How does a small protein hold on to a surface where greasy side chains are interspersed with charged ones? The site on this DUF86 domain-containing protein from Methanosarcinales is mostly helical, with leucine, isoleucine and phenylalanine lying among glutamates, lysines and arginines. A binder has to cover the first group without burying the second unpaired.

The target sequence: MTQKDRYLSKFERFIREEEFILTHRIEDEVTERALLYALEVAIEISMDIIAMKIRDMGLKVEDDATNIERITREGILSTSEADFLRQMNGVRNFIVHRYNHLDMDIINEALSRIDELKGIIVKIAEY

The starting design, a 93-residue minibinder: MKDEKLEKLLDEVVEVGDEFSGKDNGEIFREVVRMERRRIIRRFGGGSSEEVIEILVRKFIKFVYKYLWRKGADDKFLEKVIELLEKLEEIFS

Predicted structure:
Amino acid sequence: MTQKDRYLSKFERFIREEEFILTHRIEDEVTERALLYALEVAIEISMDIIAMKIRDMGLKVEDDATNIERITREGILSTSEADFLRQMNGVRNFIVHRYNHLDMDIINEALSRIDELKGIIVKIAEY
Amino acid sequence: MKDEKLEKLLDEVVEVGDEFSGKDNGEIFREVVRMERRRIIRRFGGGSSEEVIEILVRKFIKFVYKYLWRKGADDKFLEKVIELLEKLEEIFS
């Protein structure tokens, strides 16, 4: 399996989750759980791609927040792109920890911006 | 039929991306573009509503536009993609 094939495998799964996000709305408990899962997985894939790029550059892979900081220092991302990645990682953490009152405004904003996340991870993968 | 018009539109989007990228750049982008085209076409003739398909095609075209913009593409490429968005609106008008 080539290095490129590893990234493309991640993108195939990301696109599947993105397609679900773009084609469904939260209408009941079932769709809510499905959309939260799809969002969580899409963000996880994005963090995996960042980690894969860190490793490919010969750097030590750390936690997601540190990996975002490291990729930002390489000059690949604008400040706004880096801030967006931090925000999306924060959304995943909200979902995973199931804070007592999950803020659906934050979730809905993240769902609405899934296409922006895709563009940033393509940029990272191509670096 | 809209499916035929949409398939032609999707092919034009792929062509713009290919013309911009050339041989040496954007290999990941080009493969992602082809993955997205395949997934959208798979929905043709299925249970997906026209609204769902329009959303997917619009997001696909916008993804290509943003990539070209970030890469500093000549205005001719950006204008071509805008024309494809207008064609999409005509198909669904």
């Amino acid at each position: 399996m080539t290095q490129k094939d590893r990234y493309l495998s991640k993108f195939e799964r990301f696109i599947r989750e993105e397609e679900f996000i773009l084609t469904h709305r939260i209408e009941d408990e079932v769709t809510e759980r499905a959309l939260l899962y799809a969002l969580e997985v899409a963000i996880e894939i994005s963090m995996d791609i960042i980690a894969m790029k860190i490793r490919d550059m010969g750097l030590k892979v750390e936690d997601d927040a540190t990996n975002i900081e490291r990729i930002t220092r390489e000059g690949i991302l604008s400040t706004s792109e880096a801030d967006f990645l931090r925000q999306m990682n924060g959304v995943r953490n909200f979902i995973v920890h199931r804070y007592n009152h999950l803020d659906m405004d934050i979730i809905n904003e993240a769902l609405s911006r899934i296409d922006e996340l895709k563009g940033i991870i393509v940029k990272i993968a191509e670096y | 039929m809209k499916d035929e018009k949409l398939e032609k539109l999707l092919d034009e989007v792929v062509e713009v991306g290919d013309e911009f990228s050339g041989k040496d750049n954007g290999e990941i982008f080009r493969e992602v573009v082809r993955m997205e085209r395949r997934r959208i076409i798979r929905r043709f003739g299925g249970g997906s509503s026209e609204e769902v398909i329009e959303i997917l095609v619009r997001k696909f075209i916008k993804f290509v536009y943003k990539y070209l913009w970030r890469k500093g593409a000549d205005d001719k490429f950006l204008e071509k993609v805008i024309e494809l968005l207008e064609k999409l609106e005509e198909i669904f008008s």

All structures and outcomes here are computational predictions, not measurements. The binder meets the target mainly through its second and third helices. Each trial makes replacements in the best design so far, called the parent.

## Trial 1: F29E, E36L, R43E

Computed against the parent, F29E, E36L and R43E together are strongly negative for binding. No reliable complex emerges, so only the old contacts can guide us. On the binder's second helix, F29 makes a backbone hydrogen bond to target E126, E36 forms a salt bridge with target K118, and R43 forms one with target E19. Leucine cannot pair with lysine, and a glutamate at 43 would face its own charge. Either could contribute, and the parent stays.

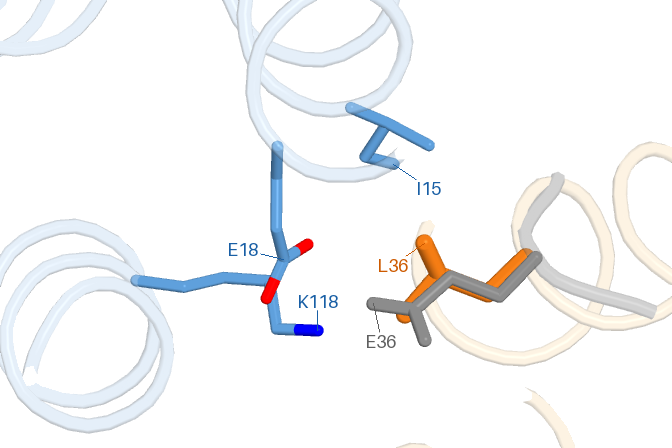
E36L laid onto the parent's pose near target I15, E18 and K118, with the old side chain gray, the new one orange and target residues blue. Only one of the repeated predictions is pictured each time, with dashes for its possible hydrogen bonds; only those that persist from model to model count as bonds in the text.

## Trial 2: L56A, Y67H

The binder with L56A and Y67H should bind far less avidly than the parent, and it is dropped. On the third helix, L56 rests against target L22 and T23, while Y67 covers target V122 and hydrogen-bonds to E126. Both replacements shrink a contact side chain, which may explain why the model finds no dependable placement.

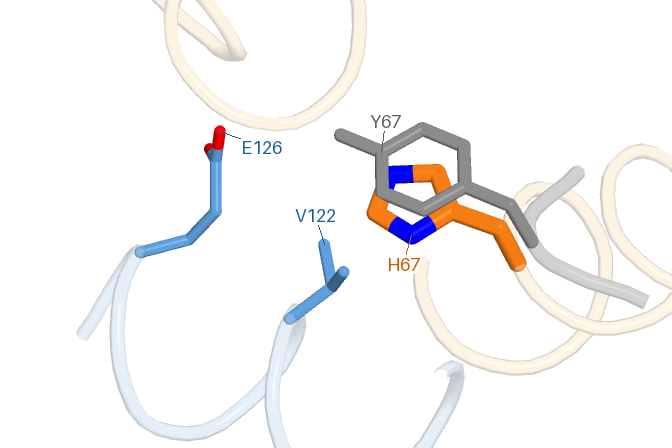
Y67H beside target V122 and E126.

## Trial 3: F29M, E36T, R39Y

There is reason to expect that F29M, E36T and R39Y make binding much weaker. The parent's R39 lies across target I15 and R16 and pairs with E19. Tyrosine offers bulk but no positive charge, while threonine gives up the salt bridge to target K118 and methionine removes the ring at 29. With the pose uncertain, blame cannot be divided. None is kept.

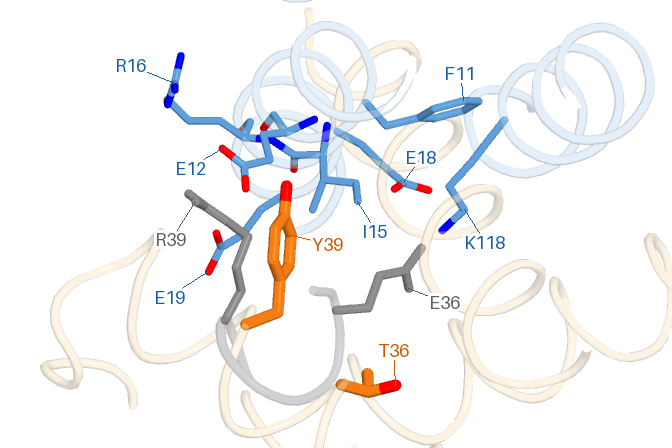
R39Y and E36T laid onto the parent's pose, with target F11, E12, I15, R16, E18, E19 and K118.

## Trial 4: K62R, K66N

Predicted binding after K62R and K66N is much stronger, and this becomes the parent. Both sit on the third helix. Position 62 has no lasting target contact before or after, and N66 gives up the lysine's salt bridge to target D115. Elsewhere, binder R70 gains a salt bridge to target E81, while R39 and R43 lose some packing. The new charge pair may help, but the contacts do not explain so large a gain.

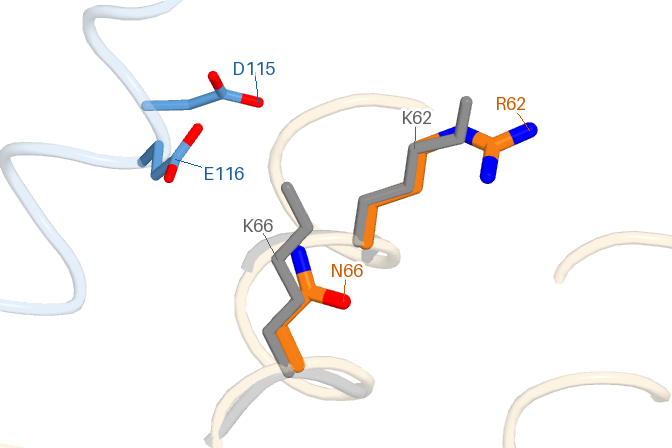
K66N and K62R near target D115 and E116.

## Trial 5: E27I, F29Y, M35F

If E27I, F29Y and M35F are introduced, binding is expected to weaken, so the parent stands. I27 still touches target K4, and Y29 keeps the backbone hydrogen bond to target E126. The clearest change is at 35: methionine reaches target L8, F11, E12 and I15, but phenylalanine retains only E12 and I15. A rigid ring may follow this patch less well than a flexible chain. Binder R39 also shifts, leaving target I15 for R16 and E19.

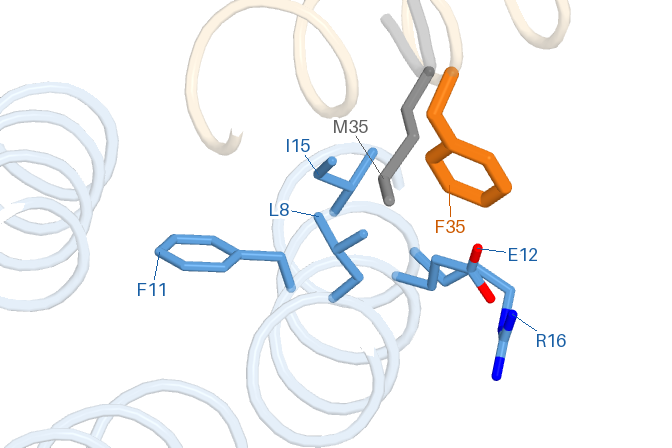
M35F with target L8, F11, E12, I15 and R16.

## Trial 6: R43I, L56F

With R43I and L56F, the model shows much looser binding, and neither goes forward. I43 only grazes target E19, where arginine made a salt bridge, and binder R42 takes up that pairing. F56 keeps the contacts with target L22 and T23 and adds E19, but binder V52 comes away from T23, and I28 trades target L8 for Y7. The larger ring may disturb the fit, or R42 may be a poor substitute.

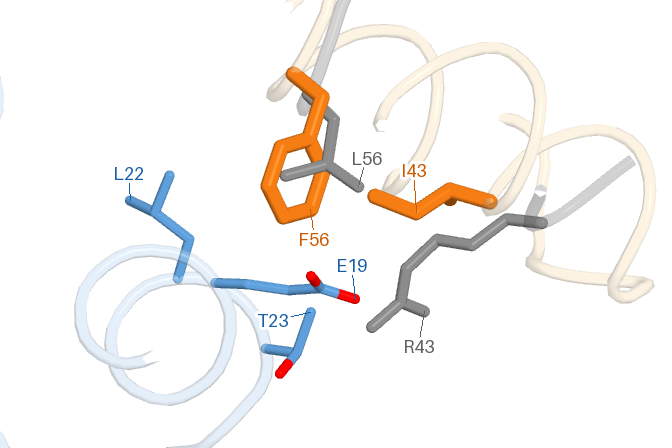
L56F and R43I near target E19, L22 and T23.

## Trial 7: K59A, E86R

Relative to the parent, K59A and E86R are computed to be positive for binding, and both are carried forward. A59 still touches target L22 but loses the salt bridge to D115. Nearby, binder I55 now meets target L22 and L56 reaches E19, so trimming the lysine may let the third helix settle closer. Position 86, on the fourth helix, has no regular target contact in either form, though an indirect effect is possible.

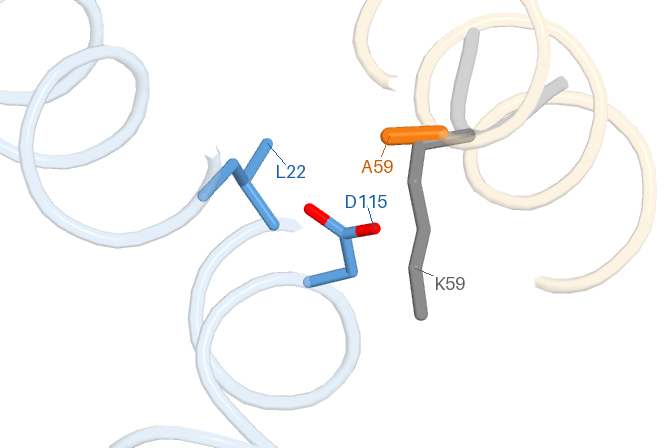
K59A with target L22 and D115.

## Trial 8: G26N, E36W, R43A

A binder carrying G26N, E36W and R43A should hold the target far less tightly, and the set is discarded. Its placement is unresolved. G26 is a loop residue that brushes target E126. Tryptophan at 36 would put a large ring where glutamate paired with target K118, and alanine at 43 cannot pair with target E19. Crowding and lost charge pairing are both plausible causes.

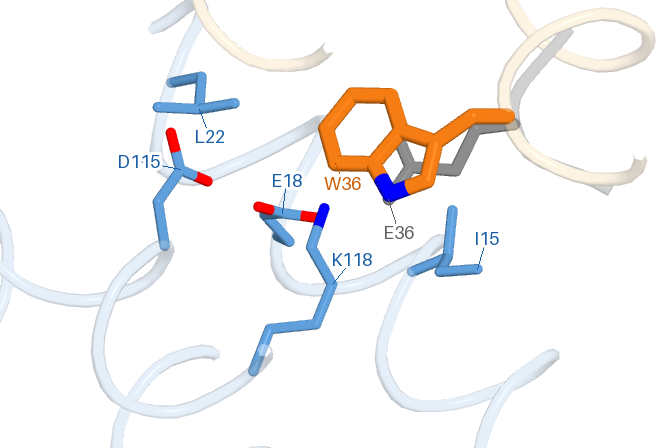
E36W laid onto the parent's pose among target I15, E18, L22, D115 and K118.

## Trial 9: G26A, E36D, R39V

We can expect G26A, E36D and R39V to weaken binding greatly, leaving the parent in place. No trustworthy pose is found. A26 adds only a methyl group to the loop, and D36 keeps a negative charge near target E18, with less reach toward K118. Valine at 39 has neither the length to span target I15 and R16 nor the charge to pair with E19, making it a reasonable suspect.

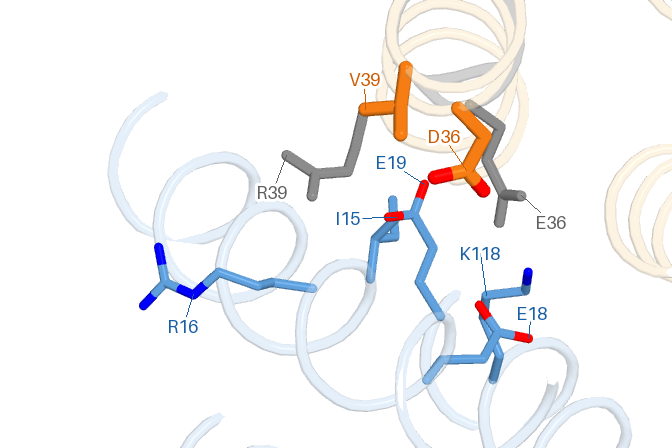
E36D and R39V laid onto the parent's pose, with target I15, R16, E18, E19 and K118.

## Trial 10: M35R, I55R

Modelled binding after M35R and I55R is far weaker, and the pair is set aside. The binder moves. R35 abandons the methionine's patch around target L8, F11 and I15 for target E17 and Y37, while R55 leaves target L22 and just skims Y99. Binder E27 also loses target K4. A charge on that largely nonpolar patch could be what dislodges the binder.

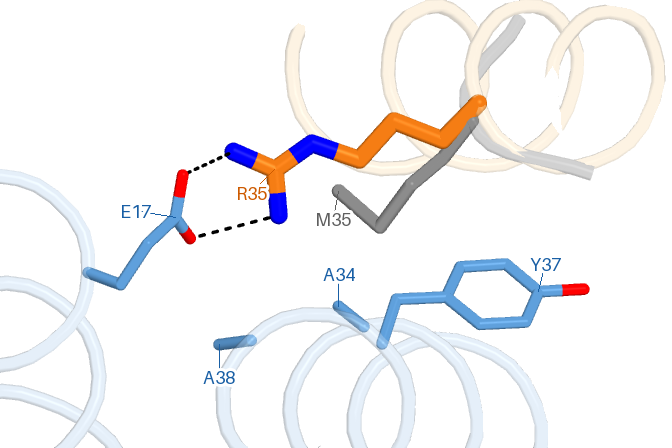
M35R, with the old binder laid onto the new pose, near target E17, A34, Y37 and A38.

## Trial 11: G26A, I55R

If G26A and I55R are introduced, predicted binding stays about the same, and the parent is retained. A26 sits against target E126. R55 keeps the contact with target L22 and adds a hydrogen bond to its backbone, though it approaches the like-charged target R25. Binder E27, I28 and L56 each lose some packing, perhaps cancelling the gains. Since R55 is tolerated here, M35R looks the likelier cause in trial 10.

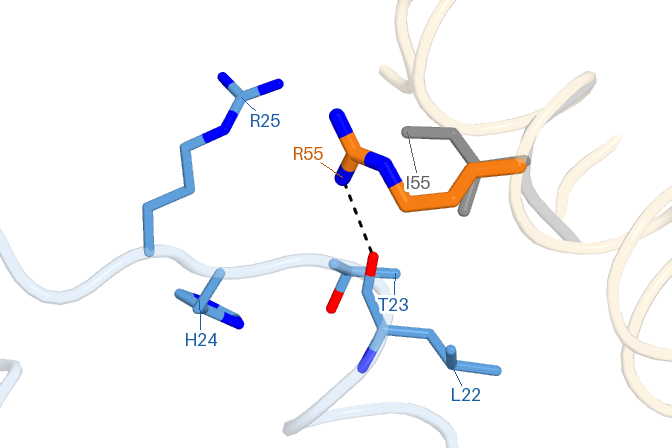
I55R beside target L22, T23, H24 and R25.

## Trial 12: R39E, F63L

Introducing R39E and F63L gives much looser predicted binding, with no settled pose, so neither is kept. E39 would turn the attraction to target E19 into repulsion. On the third helix, F63 lies over target K118, G119 and V122. Glycine's lack of a side chain leaves room for a flat ring, and leucine may cover that space less fully.

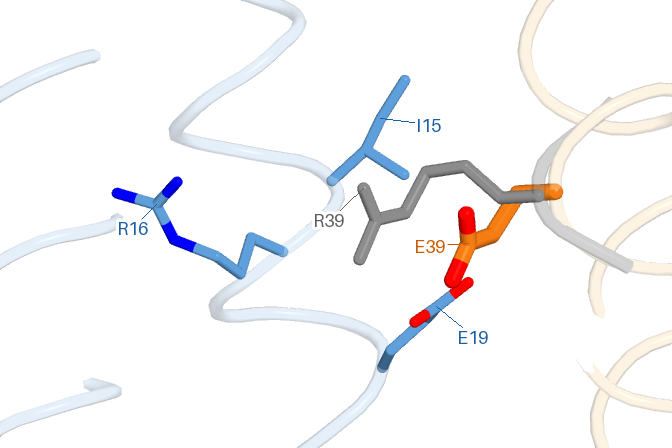
R39E laid onto the parent's pose near target I15, R16 and E19.

## Trial 13: E27Y, L56I, Y67R

E27Y, L56I and Y67R come out as strongly negative for computed binding and go no further. The binder shifts position. Y27 loses the glutamate's salt bridge to target K4, R67 loses the tyrosine's hold on target V122 and E126, and I56 meets target A34 instead of E19, L22 and T23. Changing widely separated anchors at once may leave too little to fix the pose.

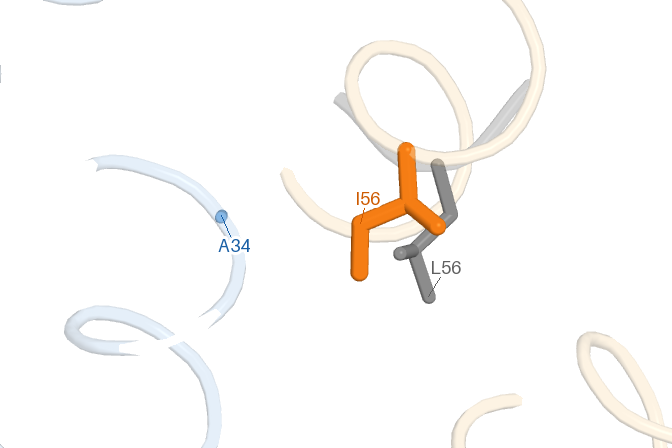
L56I, with the old binder laid onto the new pose, beside target A34.

## Trial 14: N25Y, F63V

With N25Y and F63V, the binder should bind much less avidly, so the parent remains. The model cannot place it with confidence. Binder N25 is a loop residue without a consistent target contact, so suspicion falls mainly on valine, which is probably too short to cover target K118, G119 and V122 as F63 does.

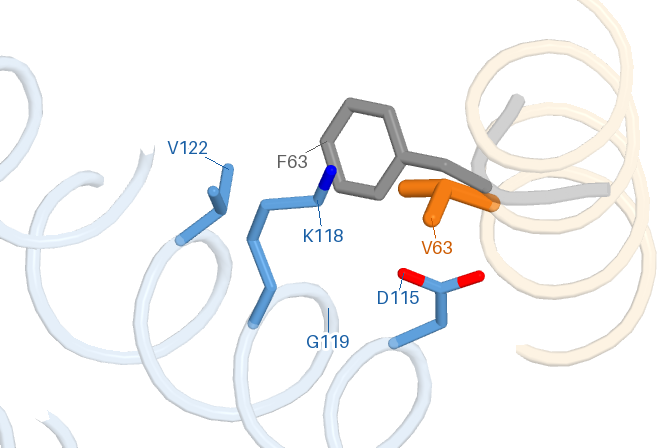
F63V laid onto the parent's pose, with target D115, K118, G119 and V122.

## Trial 15: I28F, L56F, F63Q

The expectation is that I28F, L56F and F63Q make binding far weaker, and all are dropped. Binder I28 nestles among target L8, F11, A125 and E126, where a ring may be too bulky. F56 enlarges the side chain facing target L22, and Q63 puts a polar amide in place of the ring over target G119. Without a credible pose, these possibilities cannot be separated.

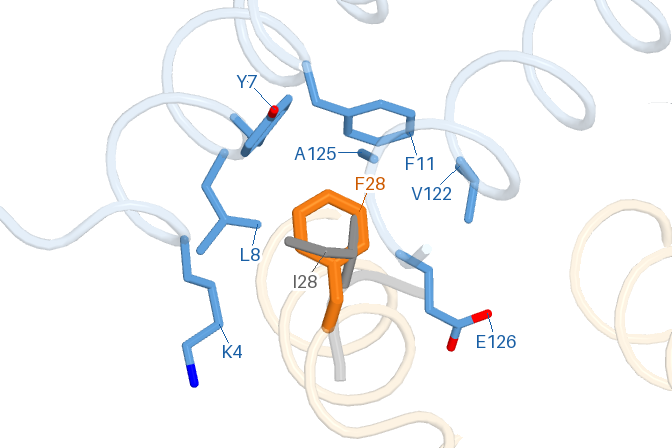
I28F among target K4, Y7, L8, F11, V122, A125 and E126.

## Trial 16: E36T, R37A, I55R

Binding after E36T, R37A and I55R is predicted to be stronger, making this the new parent. T36 hydrogen-bonds to target K118 in place of the salt bridge. It loses contact with target I15, but also removes a negative charge from beside target E18. R55 again hydrogen-bonds to the backbone of target L22, while position 37 stays off the interface. Binder G26 gains a backbone hydrogen bond to target E126, R43 reaches T23 and Y67 reaches G119, although M35 loses L8.

Relieving repulsion at 36 is a plausible contribution. Still, E36T also appeared in trial 3's much weaker variant, and I55R in flat and much weaker ones, so the credit belongs to the combination.

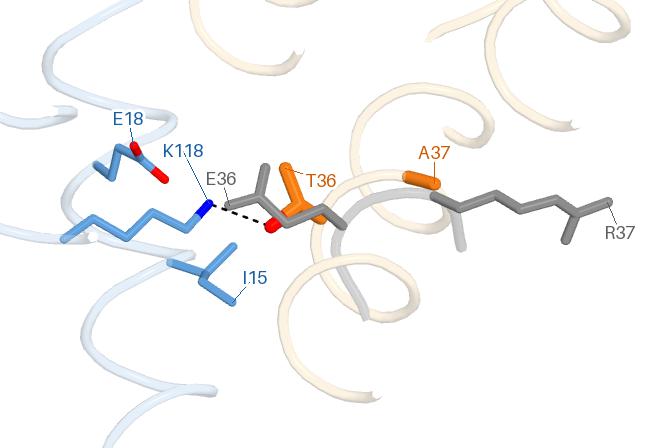
E36T and R37A, with target I15, E18 and K118.

## Trial 17: V13T, G17A

If V13T and G17A are introduced, modelled binding will stay about the same, and the parent is kept. Both lie on the first helix, without sustained target contact before or after. Binder G26 loses its backbone hydrogen bond to target E126, at no evident cost.

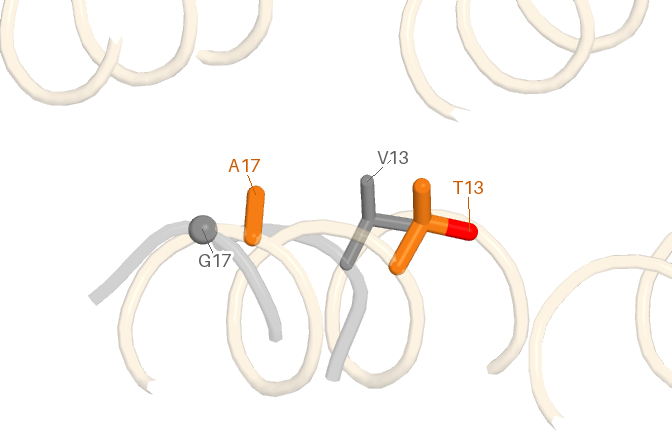
V13T and G17A, with no target residue close enough to be drawn.

## What this target wants

The best design comes from trial 16 and carries E36T, R37A, I55R, K59A, K62R, K66N and E86R. Its interface is confidently modelled, and its predicted binding is far stronger than the start's.

Its sequence: MKDEKLEKLLDEVVEVGDEFSGKDNGEIFREVVRMTARRIIRRFGGGSSEEVIERLVRAFIRFVYNYLWRKGADDKFLEKVIELLRKLEEIFS

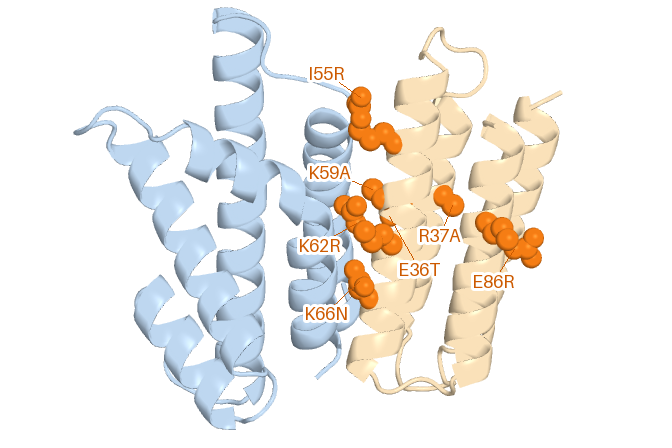
The final complex, with the target pale blue, the binder pale orange and side chains that differ from the start as orange spheres.

The predictions favor a well-fitted nonpolar core. Binder I28 and V32 cover target F11, flexible M35 lies on I15, L56 meets L22 and T23, and the rings of F63 and Y67 cover G119 and V122. The backbone of binder residues 26 to 29 hydrogen-bonds to target E126.

Around that core, they favor complementary charges: binder R39 and R43 with target E19, E27 with K4, E51 with R25, R62 with D115, and R70 with E81. The best design also has a small, neutral hydrogen-bonding residue at 36, alanine at 59, and an arginine at 55 that reaches the target's backbone. Not every salt bridge needs saving, since those from 36, 59 and 66 all disappear in improved designs.

The predictions disfavor variants that remove the arginine at 39 or 43, replace the ring at 63 or the tyrosine at 67, reshape L56, or put a ring or a charge at 35. Because replacements always came in groups, these are patterns across trials, and no single position's effect is isolated.